A binder for this site on 7,8-dihydroneopterin aldolase, from the Terrabacteria group, faced a mostly polar surface. Charged side chains, serines and a histidine lay among small alanine and glycine residues, with a phenylalanine offering the main large hydrophobic patch. The problem was to cover the nonpolar parts while still satisfying polar groups that water could otherwise reach.

Target sequence: MSPTPHRAEPTGGSGRPDEVVTGRDVLRVEGMRFFGHHGCLADERGAGVHLDVDVEVRTDTRGAARTDRVEDTIDYARLVEKCRRVVEDSSYHLVETVAERLAETLLEEPRALSVLVRVAKRPPLPVAVDRFSVTVERTRS

Starting design, a 66-residue minibinder: MEEHERLYEEHREEMKEMFREFRRRAGLGPASEEVAEMVLKSLAQDFEEENPGGDWRAFFRRIFRR

Computed backbone of the complex, before any changes:
Amino acid sequence: MSPTPHRAEPTGGSGRPDEVVTGRDVLRVEGMRFFGHHGCLADERGAGVHLDVDVEVRTDTRGAARTDRVEDTIDYARLVEKCRRVVEDSSYHLVETVAERLAETLLEEPRALSVLVRVAKRPPLPVAVDRFSVTVERTRS
Amino acid sequence: MEEHERLYEEHREEMKEMFREFRRRAGLGPASEEVAEMVLKSLAQDFEEENPGGDWRAFFRRIFRR
Repeated sequence: MSPTPHRAEPTGGSGRPDEVVTGRDVLRVEGMRFFGHHGCLADERGAGVHLDVDVEVRTDTRGAARTDRVEDTIDYARLVEKCRRVVEDSSYHLVETVAERLAETLLEEPRALSVLVRVAKRPPLPVAVDRFSVTVERTRS
Repeated sequence: MEEHERLYEEHREEMKEMFREFRRRAGLGPASEEVAEMVLKSLAQDFEEENPGGDWRAFFRRIFRR
């Protein structure tokens, strides 16, 4: 017995032991780079741009860790392919829109409880700016 | 029908060929039909808004000049 218990046993305020709220674990795919026809300027959108994409998927990885089976986890190659399709197979004016569509397609994965998506581009501006980016976070509703 | 939609419908095969040629020169694989349509329709809209009475072929050639 701990001399300073912060939580000794299940309490009325914490719910039943078998009602575990999970999803604190994160699967992260960083450094994706795709080409797509995006941008507000006609020249930019028509010629296309490279977008840098980073994503986090919040999930519970403990089941997969117990079985050590690939089919019990979210396949990161499939996450990459979903991101590629959004960037390559659409055309939008705003990177905010691209980020929203990325979040939507990632949440198609049933084990994804929430996602965080960052999309970055080199803006078509004089050399004072290296990168413009947006980060969105969306939760399964 | 909007004027840019009529422009696209009248010339879509030529516009698609220009887009395919641009992608080939840029070393890109073929785009899906859906993305080609999205791009070309949106460019037609930009053209009509920016170049009333202008030459759409010159506009598209400038954009795809790579």

All structures and changes in binding described here were computed, and none was measured in the lab. In the starting model, the binder's first helix met target His37 and Ala47, and the following loop lay against Phe35. Its second helix ran from the target's Asp89 to Ser91 loop across to Ala42, Arg45 and Gly46, and its third covered Ala42, Asp43 and Gly46. Each trial altered the best design so far, called the baseline, and was compared with it.

Trial 1 introduced R23Y/F64L. Binder Arg23, in the first helix, had hydrogen-bonded to target His37, and Phe64, in the third, had rested on target Gly46. The variant ranked far lower. Tyr23 still bonded to His37 and packed against it and Phe35, but Leu64 hardly reached Gly46, and the second helix lost contacts with target Ser90, Arg45 and Ala42. The smaller leucine may have unsettled the fit, though neither change was isolated.

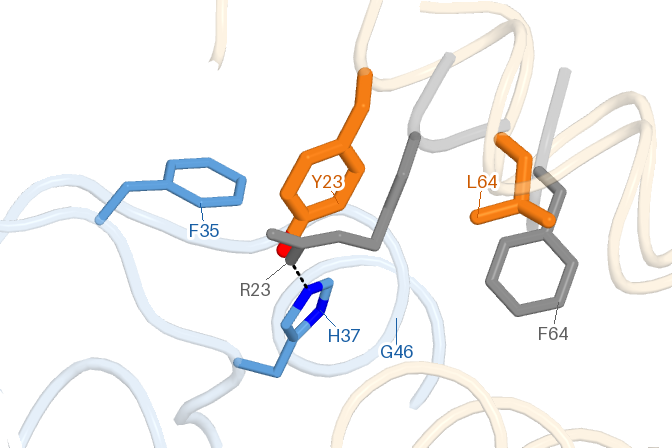
R23Y/F64L near target Phe35, His37 and Gly46, with old side chains in gray, new ones in orange and target residues in blue. The close-ups each come from a single predicted structure, whose polar contacts are dashed; only those that persist from model to model count as bonds in the text.

Trial 2, R23S/D46M, replaced the same arginine along with second-helix Asp46, which had touched target Ala42 and formed a salt bridge with Arg45. Predicted affinity fell sharply. The binder could no longer be placed reliably, so its new contacts were unknown. Removing polar partners from both helices was a plausible cause.

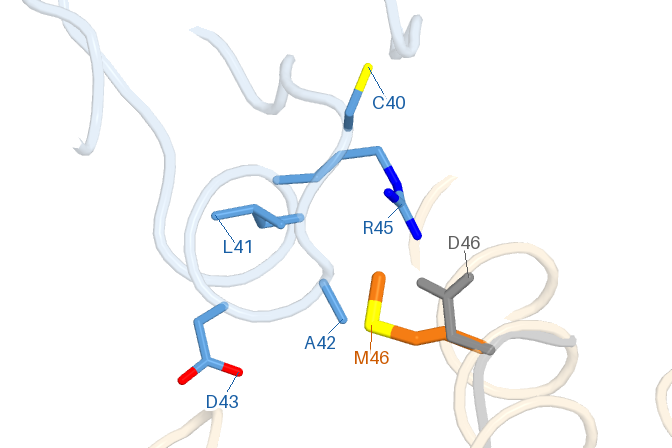
D46M, with the variant laid onto the earlier pose, beside target Cys40, Leu41, Ala42, Asp43 and Arg45.

In trial 3, R23Y/L28R changed the partner of target His37 and the binder's loop residue Leu28, which had packed against target Phe35. The ranking was about the same, and the baseline stayed. Tyr23 lay against His37 and hydrogen-bonded to it, and Arg28 still covered Phe35, although binder Ser42 lost its backbone hydrogen bond with target Arg45. Tyrosine was thus tolerable in this pairing, which cast suspicion on F64L in trial 1.

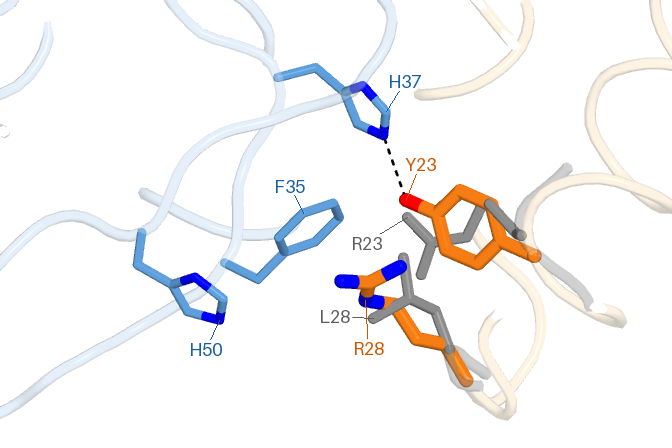
R23Y/L28R with target Phe35, His37 and His50.

Trial 4 tested S42K/R62D. Second-helix Ser42 had made backbone and side-chain hydrogen bonds with target Arg45, while third-helix Arg62 had formed a salt bridge with target Asp43. The calculation strongly disfavored the pair and gave no dependable pose. Each change put a like charge beside its former partner, so repulsion at either place could have been responsible.

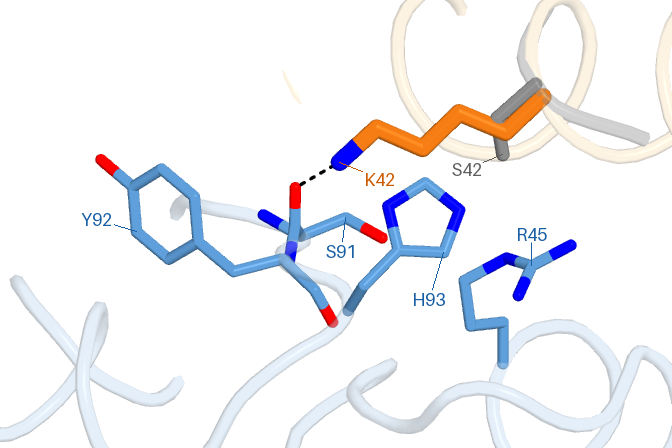
S42K with target Arg45, Ser91, Tyr92 and His93.

Trial 5, L28I/D46Y, altered the leucine on target Phe35 and the aspartate paired with target Arg45. This design ranked far below the baseline. Ile28 touched target Phe35 and Glu88, and Tyr46 lay on Ala42 and Asp43, but the salt bridge was gone. Elsewhere the binder's first helix gained contacts while its second lost some. The added packing apparently could not repay these losses.

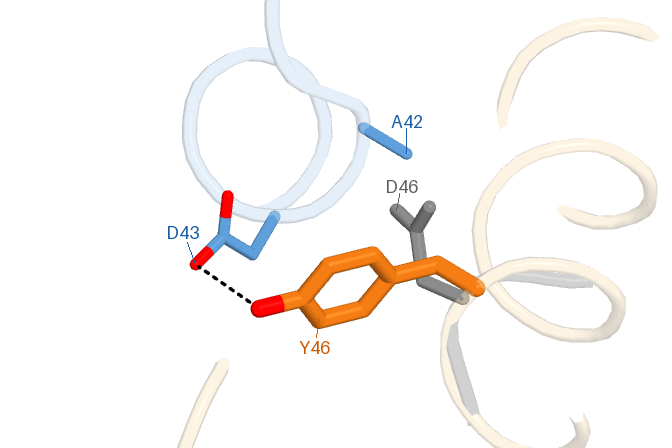
D46Y, with the old binder laid onto the new pose, beside target Ala42 and Asp43.

Trial 6 made the single change I63K in the third helix, where isoleucine had packed against target Ala42, Asp43 and Gly46. A large fall in predicted affinity followed, and the binder's position became uncertain. Alanine and glycine let a hydrophobic side chain approach a helix closely, and lysine probably fitted that surface poorly while bringing a charge that was costly to bury.

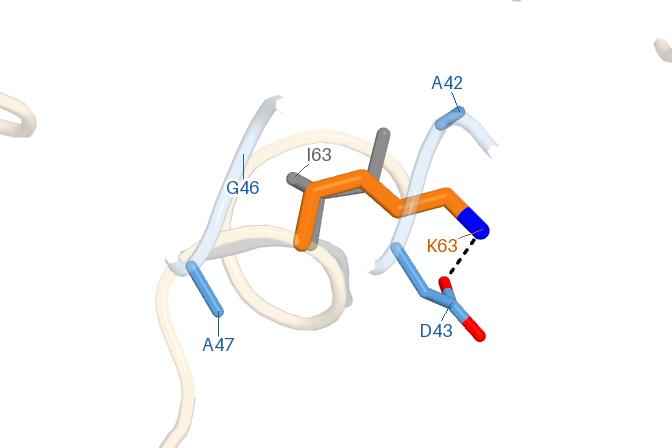
I63K with target Ala42, Asp43, Gly46 and Ala47.

Trial 7 applied R23S alone, shortening the side chain that bonded to target His37. It ranked far lower. Ser23 made no lasting contact with the target, and binder Val35 lost touch with target Ser90. Serine can form hydrogen bonds, but here it was probably too short to span the gap.

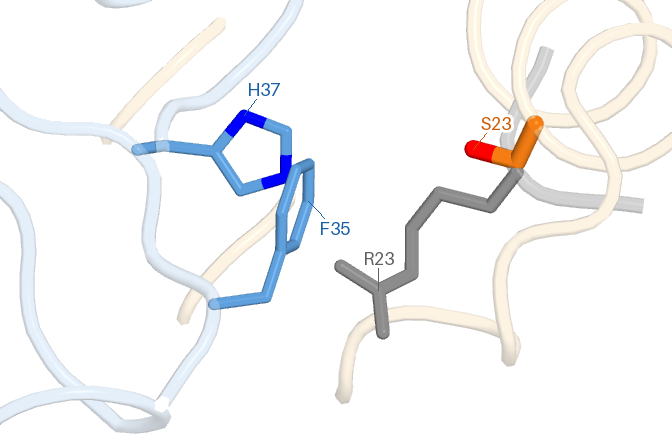
R23S with target Phe35 and His37.

In trial 8, I63R put arginine in place of the isoleucine lying on target Ala42, Asp43 and Gly46. It was heavily disfavored by the calculation, and no trustworthy complex emerged. As with lysine, the chance of pairing with Asp43 seemed a poor substitute for compact nonpolar packing.

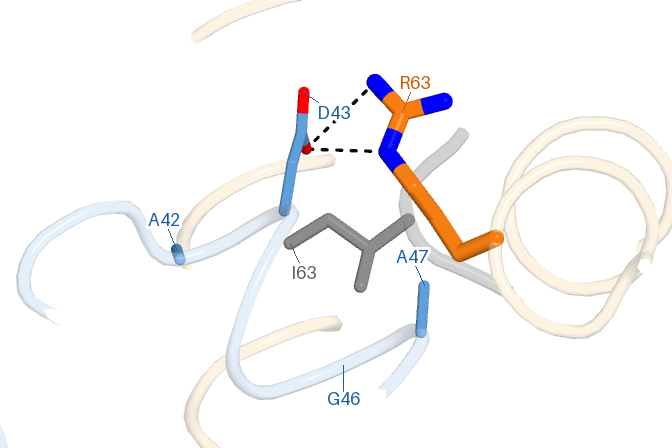
I63R with target Ala42, Asp43, Gly46 and Ala47.

Trial 9, R23K, offered target His37 a lysine in place of its arginine partner. Predicted affinity was essentially unchanged, so the starting design remained the baseline. Lys23 kept the hydrogen bond. Taken with serine and tyrosine, this suggested that reaching His37 with a polar group mattered more than having arginine itself.

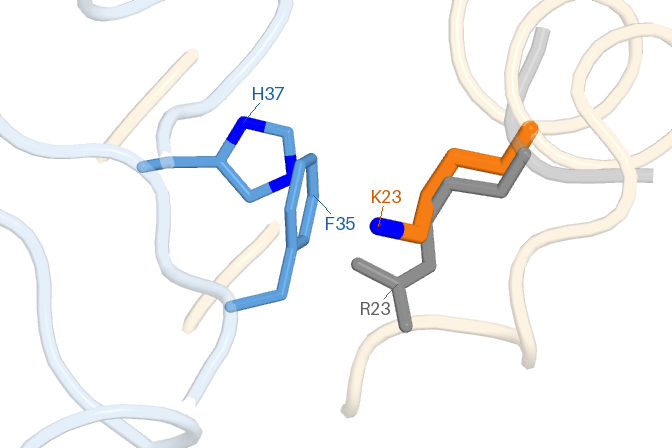
R23K with target Phe35 and His37.

Trial 10 introduced V35L in the second helix, where valine had rested against target Asp89 and Ser90. The variant ranked higher and became the baseline. Leu35 touched the same residues, so the contacts alone did not explain the gain, although the longer side chain may have fitted the loop more snugly.

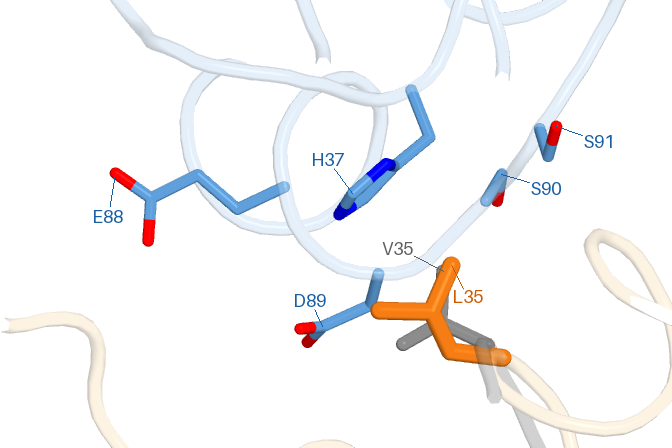
V35L with target His37, Glu88, Asp89, Ser90 and Ser91.

Trial 11, R23Y/I63Y, placed tyrosines at the position bonding to target His37 and the one covering target Ala42, Asp43 and Gly46. Predicted affinity dropped steeply, leaving no reliable pose to inspect. Since Tyr23 had been tolerated once and other replacements of Ile63 had not, the bulky ring at 63 was the likelier cause, though it was not tested alone.

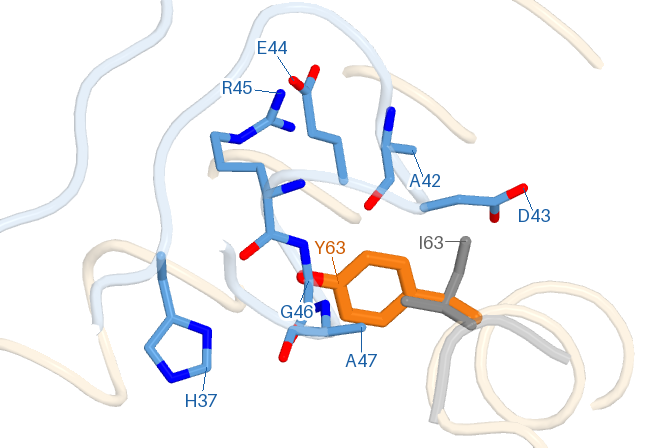
I63Y, with the variant laid onto the earlier pose, beside target His37 and Ala42 through Ala47.

Trial 12 tested G29P/M38Q. Binder Gly29, in the loop, had made no consistent target contact, while second-helix Met38 lay against target Ser90, Ser91 and Tyr92 in this baseline. The calculation favored the pair, and both changes were carried forward. Gln38 packed against Ser91 and hydrogen-bonded to its backbone, whereas Pro29 stayed off the interface. An amide may have suited this polar target loop better than methionine, and proline may have stiffened the binder's loop, but their contributions could not be separated.

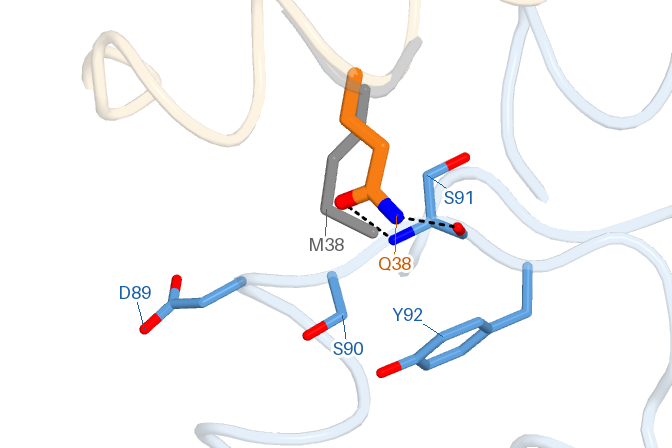
M38Q with target Asp89, Ser90, Ser91 and Tyr92.

In trial 13, S42A/R66K replaced the serine bonded to target Arg45 and the binder's terminal arginine, which had only grazed target Ala47. The design ranked lower and was set aside. Binder Ala42 scarcely met Arg45, with the hydrogen bonds gone, and Lys66 had no stable contact. Losing the serine's bonds seemed the more likely explanation.

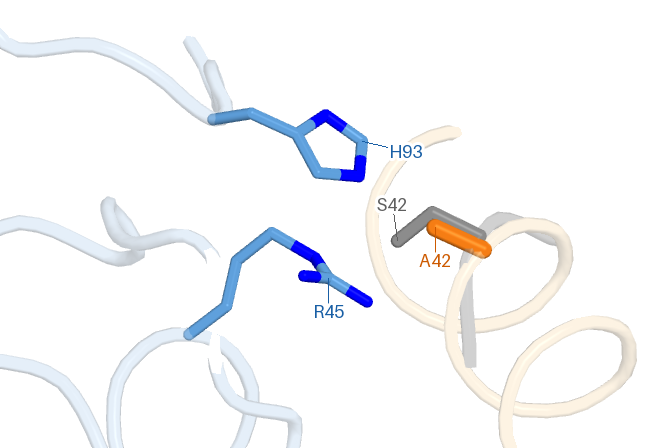
S42A with target Arg45 and His93.

Trial 14, F22Y/R66K, combined that terminal change with one at first-helix Phe22, which had packed against target Ala47. The ranking barely moved, and neither change was kept. Tyr22 preserved the packing and added a hydrogen bond to the Ala47 backbone, while Lys66 again found no steady partner. The new bond may only have repaid the cost of taking a hydroxyl out of water. The result also pointed toward S42A as the liability in trial 13.

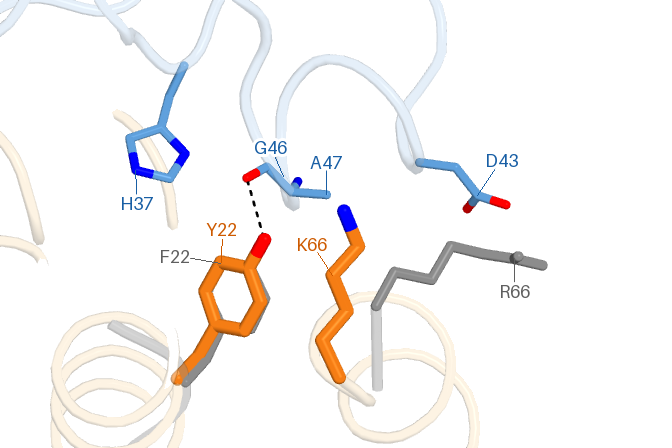
F22Y/R66K with target His37, Asp43, Gly46 and Ala47.

Trial 15 made L28S/R66E, shrinking the leucine on target Phe35 and reversing the charge that brushed target Ala47. Predicted affinity held about level, and the baseline stood. Ser28 only skimmed Phe35, and Glu66 made no persistent contact. Neither original contact appeared to contribute much.

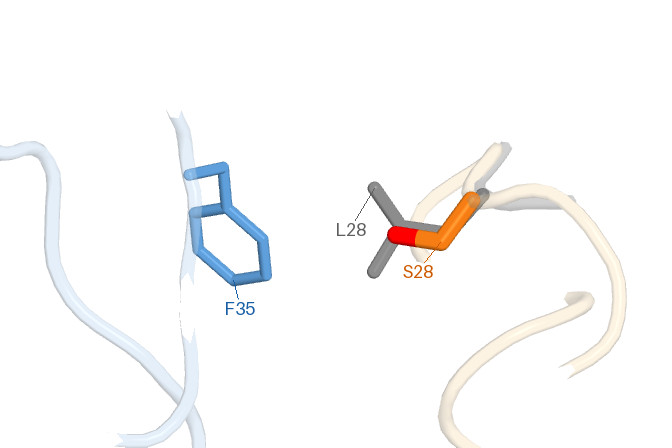
L28S with target Phe35.

Trial 16, F22H/L28V, changed the ring resting on target Ala47 and the leucine on target Phe35. Predicted affinity rose, making this the new baseline. His22 packed against Ala47 and hydrogen-bonded to its backbone, and Val28 kept the Phe35 contact. Tyr22 had also bonded to that backbone without an evident gain, so the bond alone was an incomplete explanation. The smaller ring may have made it with better geometry, or valine may have helped the loop.

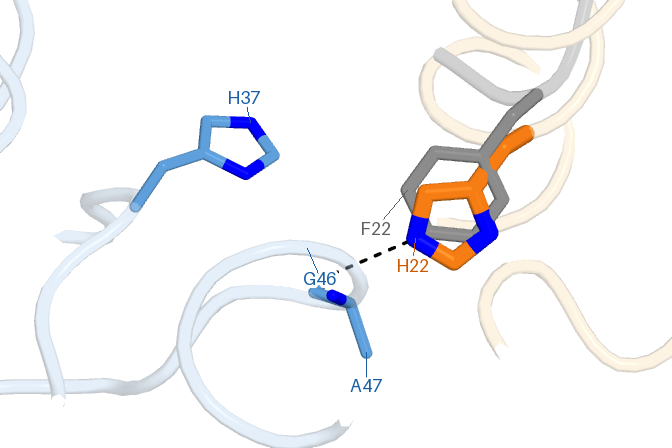
F22H with target His37, Gly46 and Ala47.

That design was the best overall. It carried F22H/L28V/G29P/V35L/M38Q, ranked far higher than the start and had a confidently predicted interface.

Final sequence: MEEHERLYEEHREEMKEMFREHRRRAGVPPASEELAEQVLKSLAQDFEEENPGGDWRAFFRRIFRR

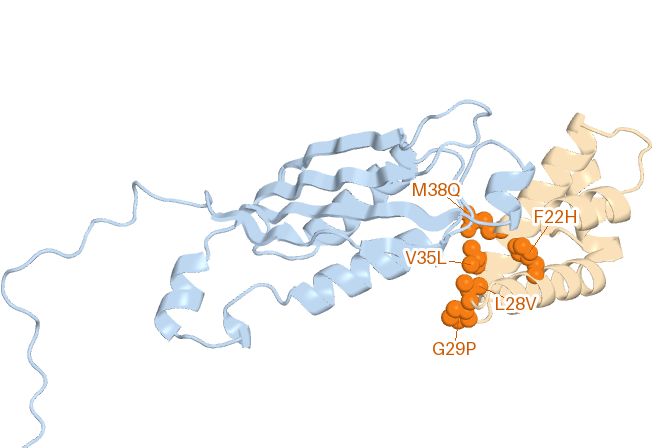
The whole final complex, with the target in pale blue, the binder in pale orange and side chains that differ from the start as orange spheres.

The predictions favored a binder that matched the target helix from Ala42 to Ala47 in both charge and shape. Binder Ser42 and Asp46 held target Arg45, Arg62 paired with target Asp43, and the hydrophobic Leu43, Ile63 and Phe64 covered its small residues. Among these, the evidence was most direct for Ile63, since the others were changed only in pairs or, like Leu43, never. Target His37, flanked by the untested binder residues Phe19 and Val39, called for a long hydrogen-bonding side chain at 23, with arginine and lysine about equal.

Around that core, the calculation favored leucine at 35 and, within paired changes, glutamine at 38 and histidine at 22, both bonding to target backbone. Their companions were Pro29 and Val28, although position 28, like 66, seemed permissive. The changes to avoid, by these predictions, were a short side chain at 23, a positive charge or probably a large ring at 63, and combinations that shrank Phe64 or removed the polar partners of target Arg45 and Asp43.